The target is a NUDIX domain-containing protein.

Target sequence: MRQAAQHDCTATEEDQAMQAETPLQPTAVVTAFLRHDQRILLVQRSARVGSYQGRWSAISGYLEEVTPLQQARREISEETGLPESEVHLVAAGEAISIPAPELGRLWVVHPFLFDVDDPQHVRLDWENLTCCWVAPHELHKFNTVPGLDQALQACLKR

Starting minibinder sequence: DRELLRRLGLSPRSLRRFERHLKALLEGTPEEQVKVLARVDFADFQAYGRQYNEYQRARGRPPISEARYVRLFREAEARIRAQ

A model of the two together, with the target as the first chain:
């Protein structure tokens, strides 16, 4: 599957200047961190999905014709089955950009943090292998999609 | 039906999302088709389409043509590249 943003965006100053005219397609996505008892939900993508197989991520999806918050709520409902009444917005972080030049994309991530009433109600479908509630400081121990910690920090700063 | 959805890794909401994007590709304006490119990962969309066709077959519905929507996706990509 296609890889997410690359951390090679720190090219030399000359390389950056030469690439300044190469447009990356802005691609808006939402990332929704679900929190309970100071831990966030990570989900592992199954081997049956077409991308990010086996990688850990938060609830996420592409932004469509709705607001970023509405999209985040839709993704939560679709991926976890949690009813909206059990999911409470805590923070809407500043949007962050993650370049993915091999894909020709600039990911524009709209991150959100929600508190969840009852983590036992999470029901993953077959697109997700499993989930794990993880302390934010342990995020680095997981093979995550690129930029996930940056998105989380954007929510925790606010 | 619910057991079949679970076996195929599908949910009613993911089906609705897939069908929305598929309709935009098959019936949408060139602008709507281009928007699909910014809203799906192509490999994910293809993999989901194959699962969708398994679901259609199991419930006696006609499958969608993978060749058709792949062609439309590629044509939308070409339009962006030409601009």
């Amino acid at each position: 599957m296609r890889q997410a943003a690359q951390h090679d965006c720190t090219a030399t100053e000359e390389d950056q200047a030469m690439q300044a005219e190469t447009p990356l397609q802005p691609t808006a996505v939402v990332t929704a961190f679900l929190r309970h008892d100071q831990r966030i939900l990570l989900v592992q993508r199954s081997a049956r999905v077409g991308s990010y197989q086996g990688r850990w991520s938060a609830i996420s999806g592409y932004l469509e014709e709705v607001t970023p918050l509405q999209q985040a709520r839709r993704e939560i409902s679709e991926e976890t089955g949690l009813p909206e009444s059990e999911v409470h917005l805590v923070a809407a972080g500043e949007a962050i950009s993650i370049p993915a030049p091999e894909l020709g994309r600039l990911w524009v991530v709209h991150p959100f943090l929600f508190d969840v009433d009852d983590p036992q109600h999470v029901r993953l479908d077959w697109e997700n292998l499993t989930c794990c509630w993880v302390a934010p400081h342990e995020l680095h121990k997981f093979n995550t999609v690129p930029g996930l910690d940056q998105a989380l920090q954007a929510c925790l700063k606010r | 039906d619910r057991e079949l959805l679970r076996r195929l890794g599908l949910s009613p909401r993911s089906l609705r999302r897939f069908e929305r994007h598929l309709k935009a590709l098959l019936e949408g304006t060139p602008e709507e088709q281009v928007k699909v490119l910014a809203r799906v990962d192509f490999a994910d969309f293809q993999a989901y389409g194959r699962q969708y066709n398994e679901y259609q077959r199991a419930r006696g519905r006609p499958p969608i043509s993978e060749a058709r929507y792949v062609r439309l996706f590629r044509e939308a990509e070409a339009r962006i590249r030409a601009q």

Every structure and every verdict on binding here comes from prediction, and none has been measured.

What does Leu10→Ile do in the loop between the binder's first two helices? The modelled interaction gets much stronger, and this candidate becomes the baseline. Leu10 has no lasting contact with the target, and Ile10 only grazes the target's Arg48 and Trp126, but the binder settles into a different position. Its Leu8 backbone gains a hydrogen bond to target Arg48, its Arg13 a salt bridge to target Glu75, and its Arg17 a hydrogen bond to the backbone of target Tyr62, while its Arg39 stops resting against target Glu64. The benefit probably owes more to this repositioning than to the isoleucine's own contacts.

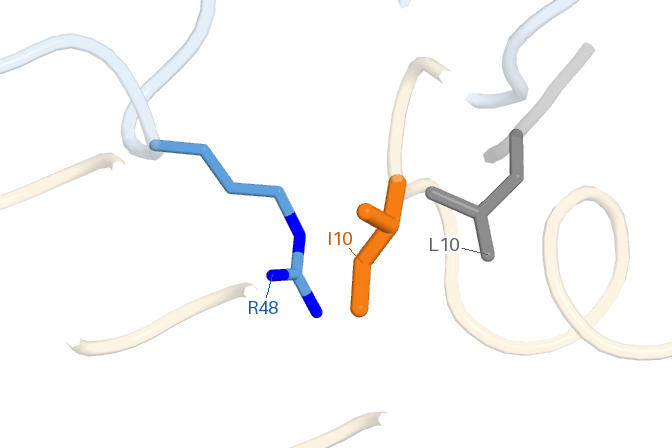
Leu10→Ile, with the old side chain in gray, the new one in orange and the target's Arg48 in blue. The close-ups each come from a single predicted structure, whose polar contacts are dashed; the text goes by what most predictions agree on, which may be fewer bonds.

How does the binder fare with two loop substitutions, Ile10→Lys/Val40→Phe? It is far less likely to bind, by the model. In the baseline, binder Val40 lies against target Tyr62 and makes a backbone hydrogen bond to target Arg105, whereas this candidate cannot be placed reliably at all. Phenylalanine may crowd the tyrosine, or lysine may be repelled by target Arg48, but the two effects cannot be separated.

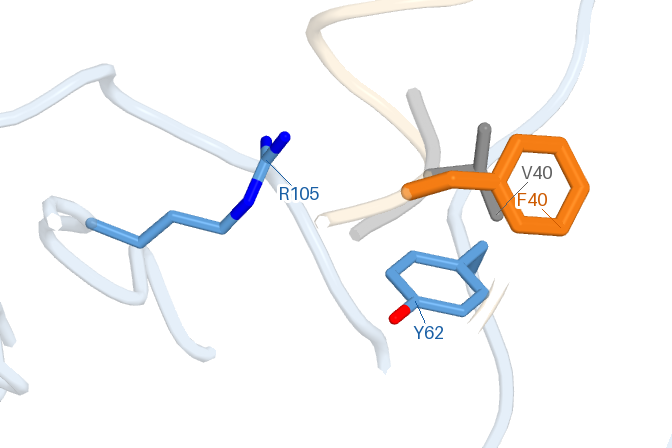
Val40→Phe overlaid on the baseline pose, with target Tyr62 and Arg105.

What follows from Arg6→Asn/Ile10→Glu, in the binder's first helix and the adjoining loop? The pair is expected to reduce affinity greatly, and no dependable binding arrangement emerges. In the baseline, binder Arg6 brushes target Asp125 and Trp126. Removing its positive charge while adding a negative one plausibly suits this acid-rich site poorly, though neither substitution is tested alone.

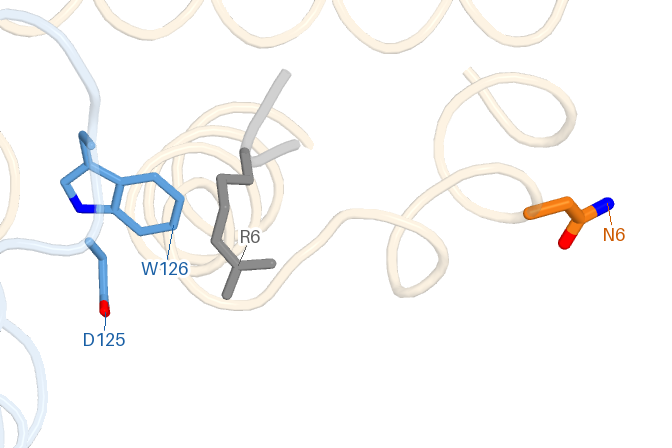
Arg6→Asn overlaid on the baseline pose, with target Asp125 and Trp126.

What is the effect of Asp41→Leu, in the loop after the binder's third helix? The modelled interaction gets weaker. Leucine keeps the backbone hydrogen bond to target Tyr62 and spreads its contact from target Arg105 to Leu103 and Trp107, but it cannot form the aspartate's salt bridge with Arg105. Binder Arg17 also loses its bonds to target Tyr62 and Glu64, although binder Lys35 gains a salt bridge to target Glu65. The added nonpolar contact seems not to repay the polar losses.

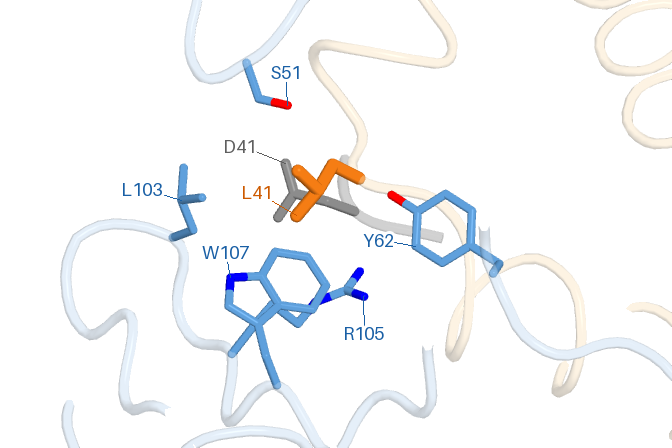
Asp41→Leu among target Tyr62, Leu103, Arg105 and Trp107.

Does Val40→Met, in the same loop, help or hurt? It makes binding much less likely, by the model. Like valine, methionine sits against target Tyr62 and keeps the backbone hydrogen bond to target Arg105, so the contacts do not explain the drop. One possibility is that a compact side chain holds this loop in shape better than a long, flexible one.

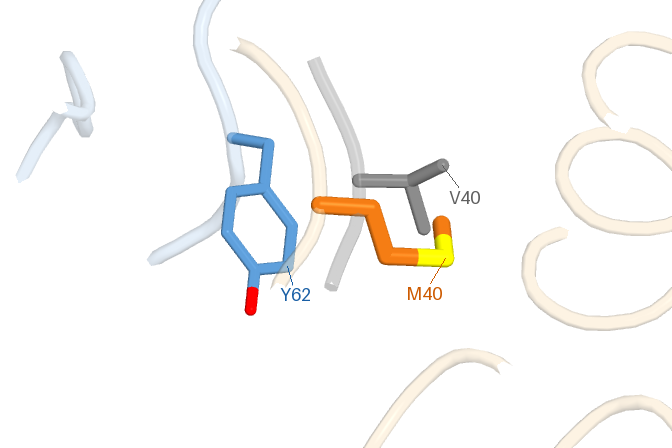
Val40→Met beside target Tyr62.

What if the binder's second helix changes too, in Pro12→Ile/Val40→Met? Predicted affinity falls far below the baseline's. Binder Pro12 ordinarily rests on target Trp126, a favorable pairing of rings, but this candidate finds no convincing position on the target. Since Val40→Met is damaging alone, the result says little about the proline.

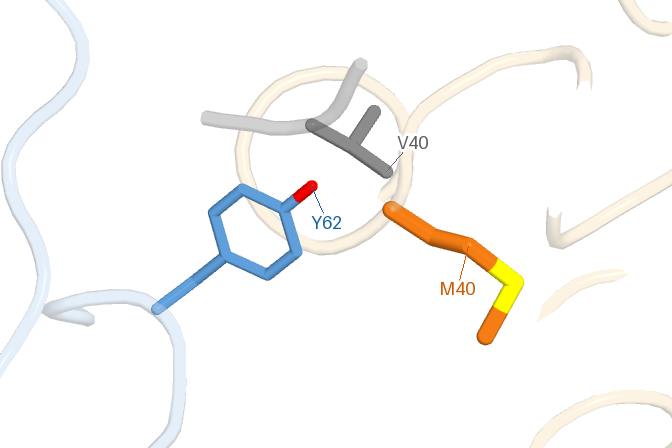
The Val40→Met substitution of this pair, with target Tyr62.

How does Lys35→Tyr, in the binder's third helix, compare with the baseline? The modelled interaction gets much weaker. Lysine only skims target Glu65, while tyrosine presses against it, and binder Arg39 loses both its close contact and its salt bridge with that glutamate. New links form, including a salt bridge from binder Glu77 to target Arg105, but they apparently do not make up for a neutral ring displacing a charged partner.

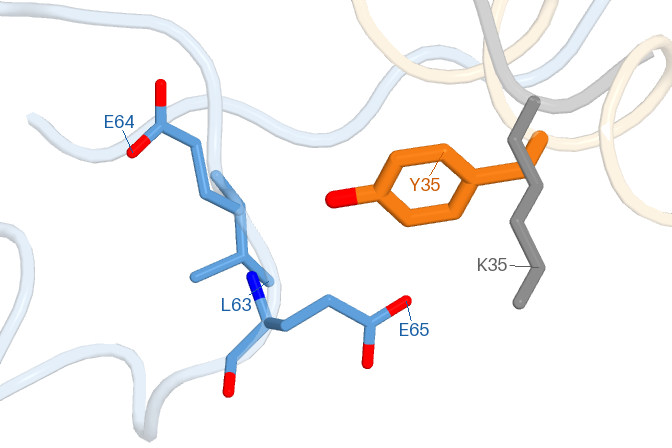
Lys35→Tyr near target Leu63, Glu64 and Glu65.

What happens with Val40→Met/Ala43→Ser, which reaches into the binder's fourth helix? This candidate is far less likely to bind, by the model. Serine lies against target Gly50 as alanine does, and methionine keeps valine's contacts. Elsewhere, binder Asp41 gains contact with target Leu103 and binder Pro12 leaves target Trp126. The methionine could account for the loss by itself, and serine evidently does not rescue it.

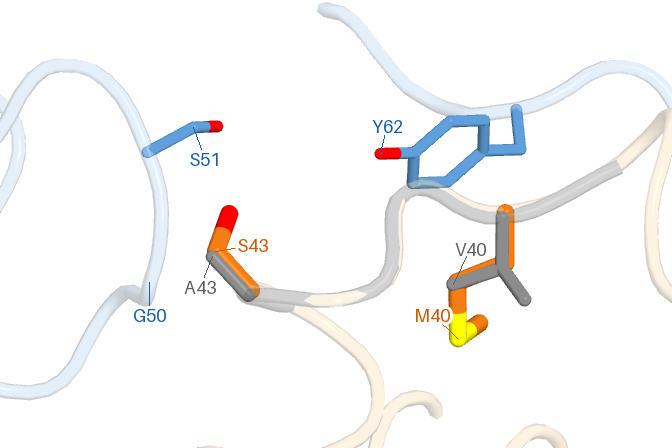
Val40→Met/Ala43→Ser with target Gly50, Ser51 and Tyr62.

What does Arg20→Val do in the binder's second helix? Predicted affinity is about unchanged, and the baseline stays. The arginine has only a marginal contact with target Glu64, and valine has no consistent partner. Binder Ser11, Arg13 and Ser14 pick up contacts with target Glu127, while binder Arg17 loses its hydrogen bond to target Tyr62. Either position 20 contributes little here, or the gains and losses cancel.

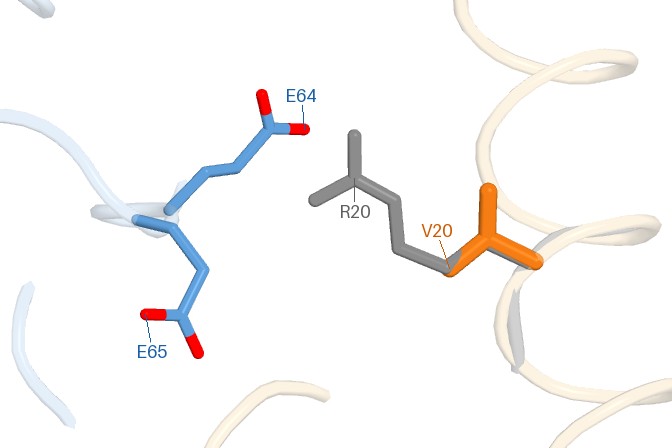
Arg20→Val near target Glu64 and Glu65.

How do the conservative loop substitutions Ile10→Leu/Val40→Ile turn out? They are expected to reduce affinity sharply. Binder Leu10 leans on target Arg48 and binder Ile40 retains valine's contacts, but neighboring Asp41 loses its salt bridge to target Arg105 and gains a hydrogen bond to target Tyr62. Because the pair undoes the beneficial Leu10→Ile, the loss cannot be pinned on Ile40.

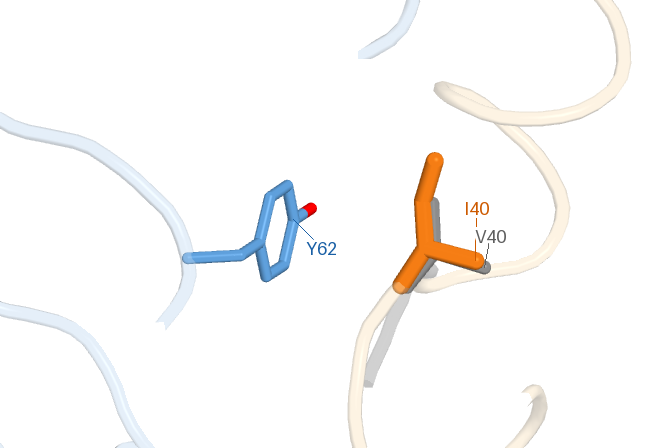
Val40→Ile beside target Tyr62.

What comes of Ala47→Thr, in the binder's fourth helix? Binding becomes much less likely, by the model. The alanine sits just within reach of the target loop of Arg48, Val49 and Gly50, and with threonine the binder has no trustworthy placement. The branched side chain may not fit so near that loop, or it may unsettle the helix, which alanine favors more.

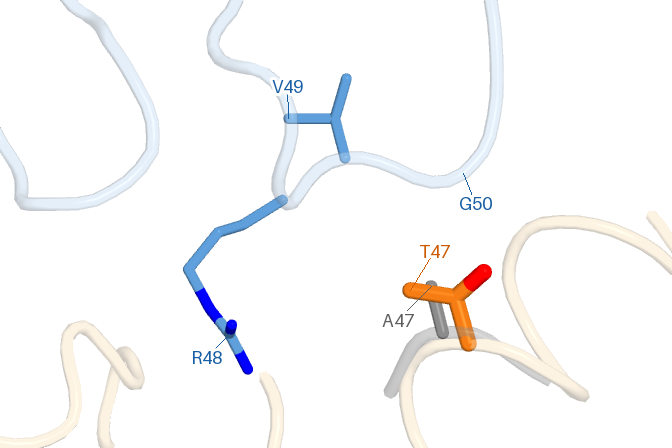
Ala47→Thr facing target Arg48, Val49 and Gly50.

What about Leu8→Tyr/Glu54→Ala, in the binder's first and fourth helices? The modelled interaction weakens greatly. Both original residues hold target Arg48, Leu8 by a backbone hydrogen bond and Glu54 by a salt bridge. Tyrosine merely brushes it, and alanine has no regular target contact. Releasing Arg48 is a likely cause, though other contacts also rearrange and each substitution's share is unknown.

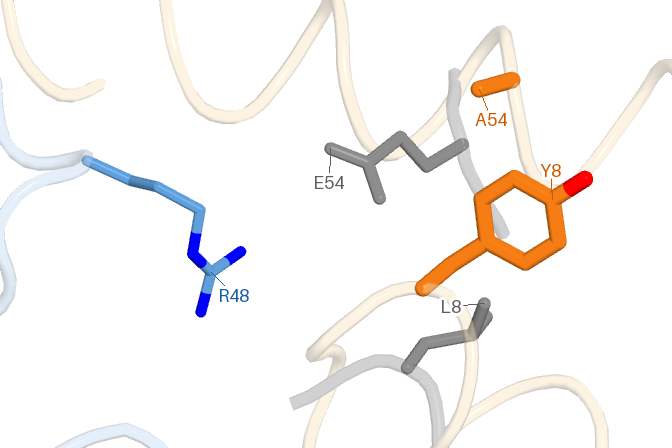
Leu8→Tyr/Glu54→Ala around target Arg48.

How does the binder respond to Gly9→Asn/Arg13→Tyr, in its first loop and second helix? Its expected affinity drops steeply, and no well-defined complex is predicted. In the baseline, the Gly9 backbone hydrogen-bonds to target Arg48, and Arg13 forms salt bridges with target Glu75 and Glu79. Tyrosine cannot supply that charge, and asparagine may restrict a turn that glycine makes easily, so either could be responsible.

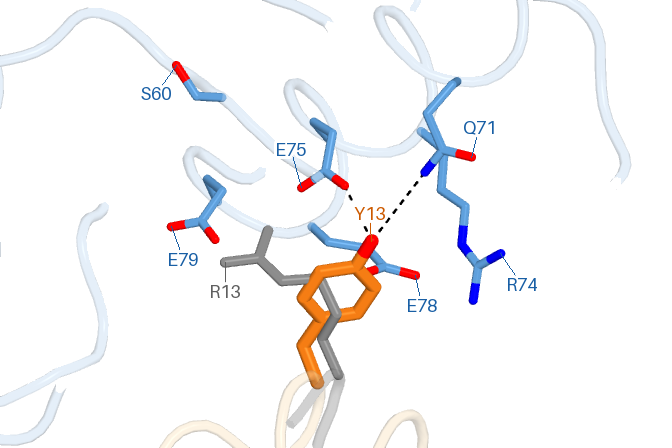
Arg13→Tyr among target Arg74, Glu75, Glu78 and Glu79.

Where does Arg39→Thr, in the third helix, leave the binder? It is less likely to bind, by the model. Arginine lies along target Glu65 and forms a salt bridge with it, whereas the short, neutral threonine makes only glancing contact with target Thr27, Tyr62 and Leu63. Together with Lys35→Tyr, this suggests that the charge pair is worth keeping.

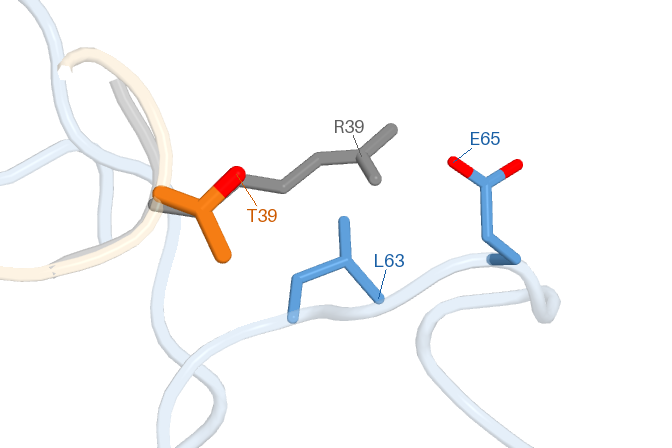
Arg39→Thr near target Leu63 and Glu65.

What is the result of Ala43→Leu/Ile80→Leu, in the binder's fourth and fifth helices? The pair is expected to enhance affinity, and both substitutions join Ile10 in the baseline. Leu43 rests against target Gly50 as alanine does, and Leu80 just reaches target Gln25, where isoleucine has no lasting contact. Binder Arg13 gains a salt bridge and binder Ser14 a hydrogen bond to target Glu127, while binder Arg39 lies less closely against target Glu65. Fuller coverage of the glycine or the new polar bonds may explain the gain, but neither leucine can be credited alone.

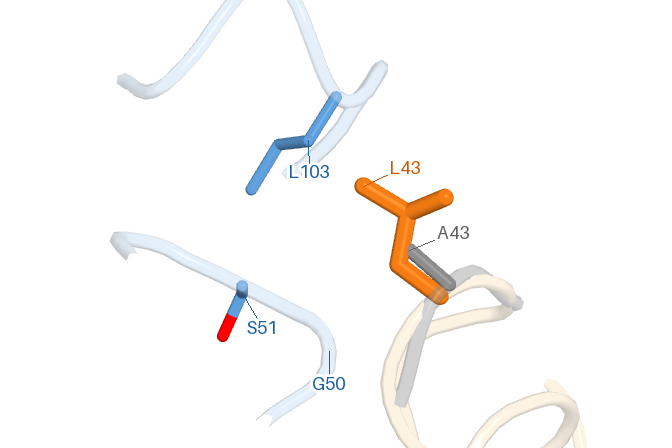
Ala43→Leu with target Gly50, Ser51 and Leu103.

How does Arg17→Gln/Phe73→Arg, in the binder's second and fifth helices, compare with this baseline? The modelled interaction gets far weaker, and the binder's position becomes uncertain. Arg17 bridges target Glu64 and Glu75, a charge pairing that glutamine cannot reproduce. Phe73 lies at the edge of target Arg105, where an arginine would bring like charges together. Both changes could plausibly contribute.

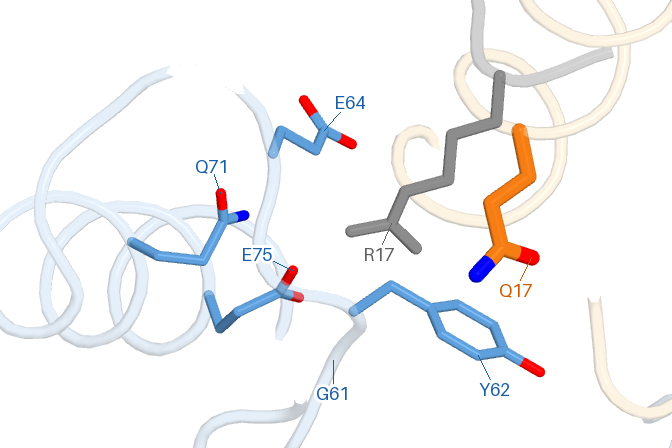
Arg17→Gln among target Tyr62, Glu64, Gln71 and Glu75.

What does Asp41→Leu do now that the binder carries Leu43 and Leu80? Here it is expected to reduce affinity by a large margin. Leucine again gives up the salt bridge with target Arg105 for contact across target Leu103, Arg105 and Trp107. Salt bridges from binder Arg13 to target Glu78 and from binder Arg17 to target Glu64 also disappear, although binder Arg16 moves clear of the like-charged target Arg74. Losses in two backgrounds suggest that the aspartate's charge helps seat the binder.

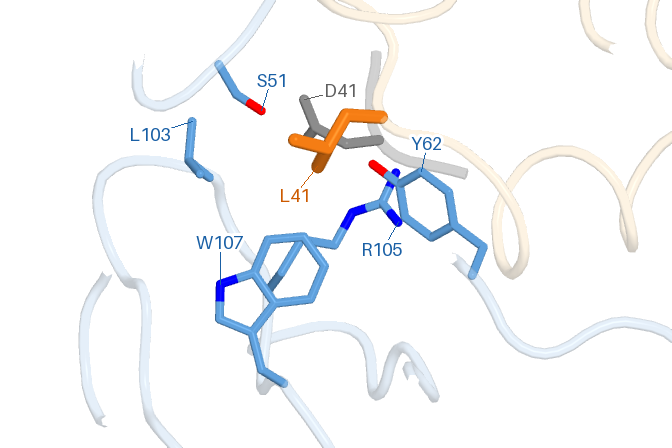
Asp41→Leu in this background, with target Tyr62, Leu103, Arg105 and Trp107.

What does Leu37→Ala do in the binder's third helix? The candidate is about as likely to bind, by the model, and is not carried forward. Either residue hydrogen-bonds to target Arg105 through its backbone, which probably explains why the side chain can shrink. Binder Leu80 settles against target Gln25, while binder Gly9 and Arg13 lose some contacts, with little net effect.

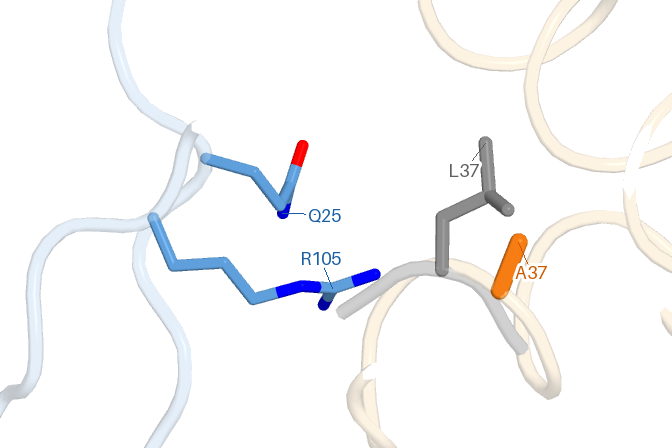
Leu37→Ala near target Gln25 and Arg105.

The best design overall carries Leu10→Ile/Ala43→Leu/Ile80→Leu, and its confidently modelled interaction is much stronger than that of the starting minibinder.

Final sequence: DRELLRRLGISPRSLRRFERHLKALLEGTPEEQVKVLARVDFLDFQAYGRQYNEYQRARGRPPISEARYVRLFREAEARLRAQ

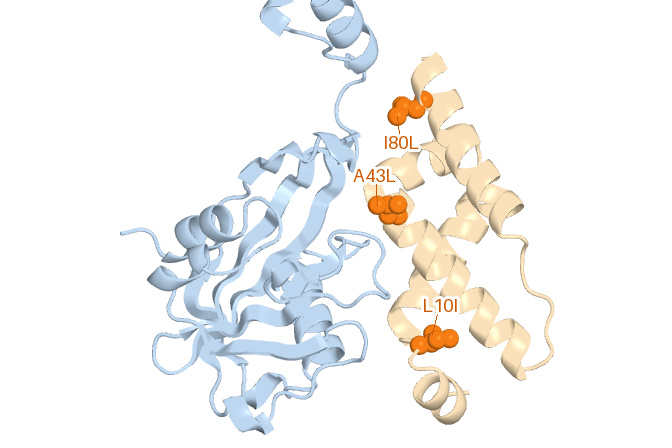
The whole final complex, with the target in pale blue, the binder in pale orange and the side chains that differ from the start as orange spheres.

The predictions favor a binder that matches this target's charges. Binder Arg13, Arg17 and Arg39 meet its acidic residues, with Arg13 reaching target Glu78, Glu79, Asp125 and Glu127, Arg17 bridging target Glu64 and Glu75, and Arg39 pairing with target Glu65. The target's Arg105 and Arg48 call for acidic partners, supplied by binder Asp41 and Glu54. Binder Asp44, which no candidate varies, adds hydrogen bonds to target Gly50, Ser51 and Tyr62.

Around these polar anchors, the favored binder has isoleucine at position 10 beside Gly9, a compact valine at 40, a small alanine at 47, and leucines at 43 and 80 taken together. Its positions 20 and 37 tolerate the smaller side chains tried. The predictions argue against trading salt bridges for nonpolar contact, enlarging position 40 or 47, or putting tyrosine at 35, and, on the weaker evidence of paired substitutions, against a charge at position 10.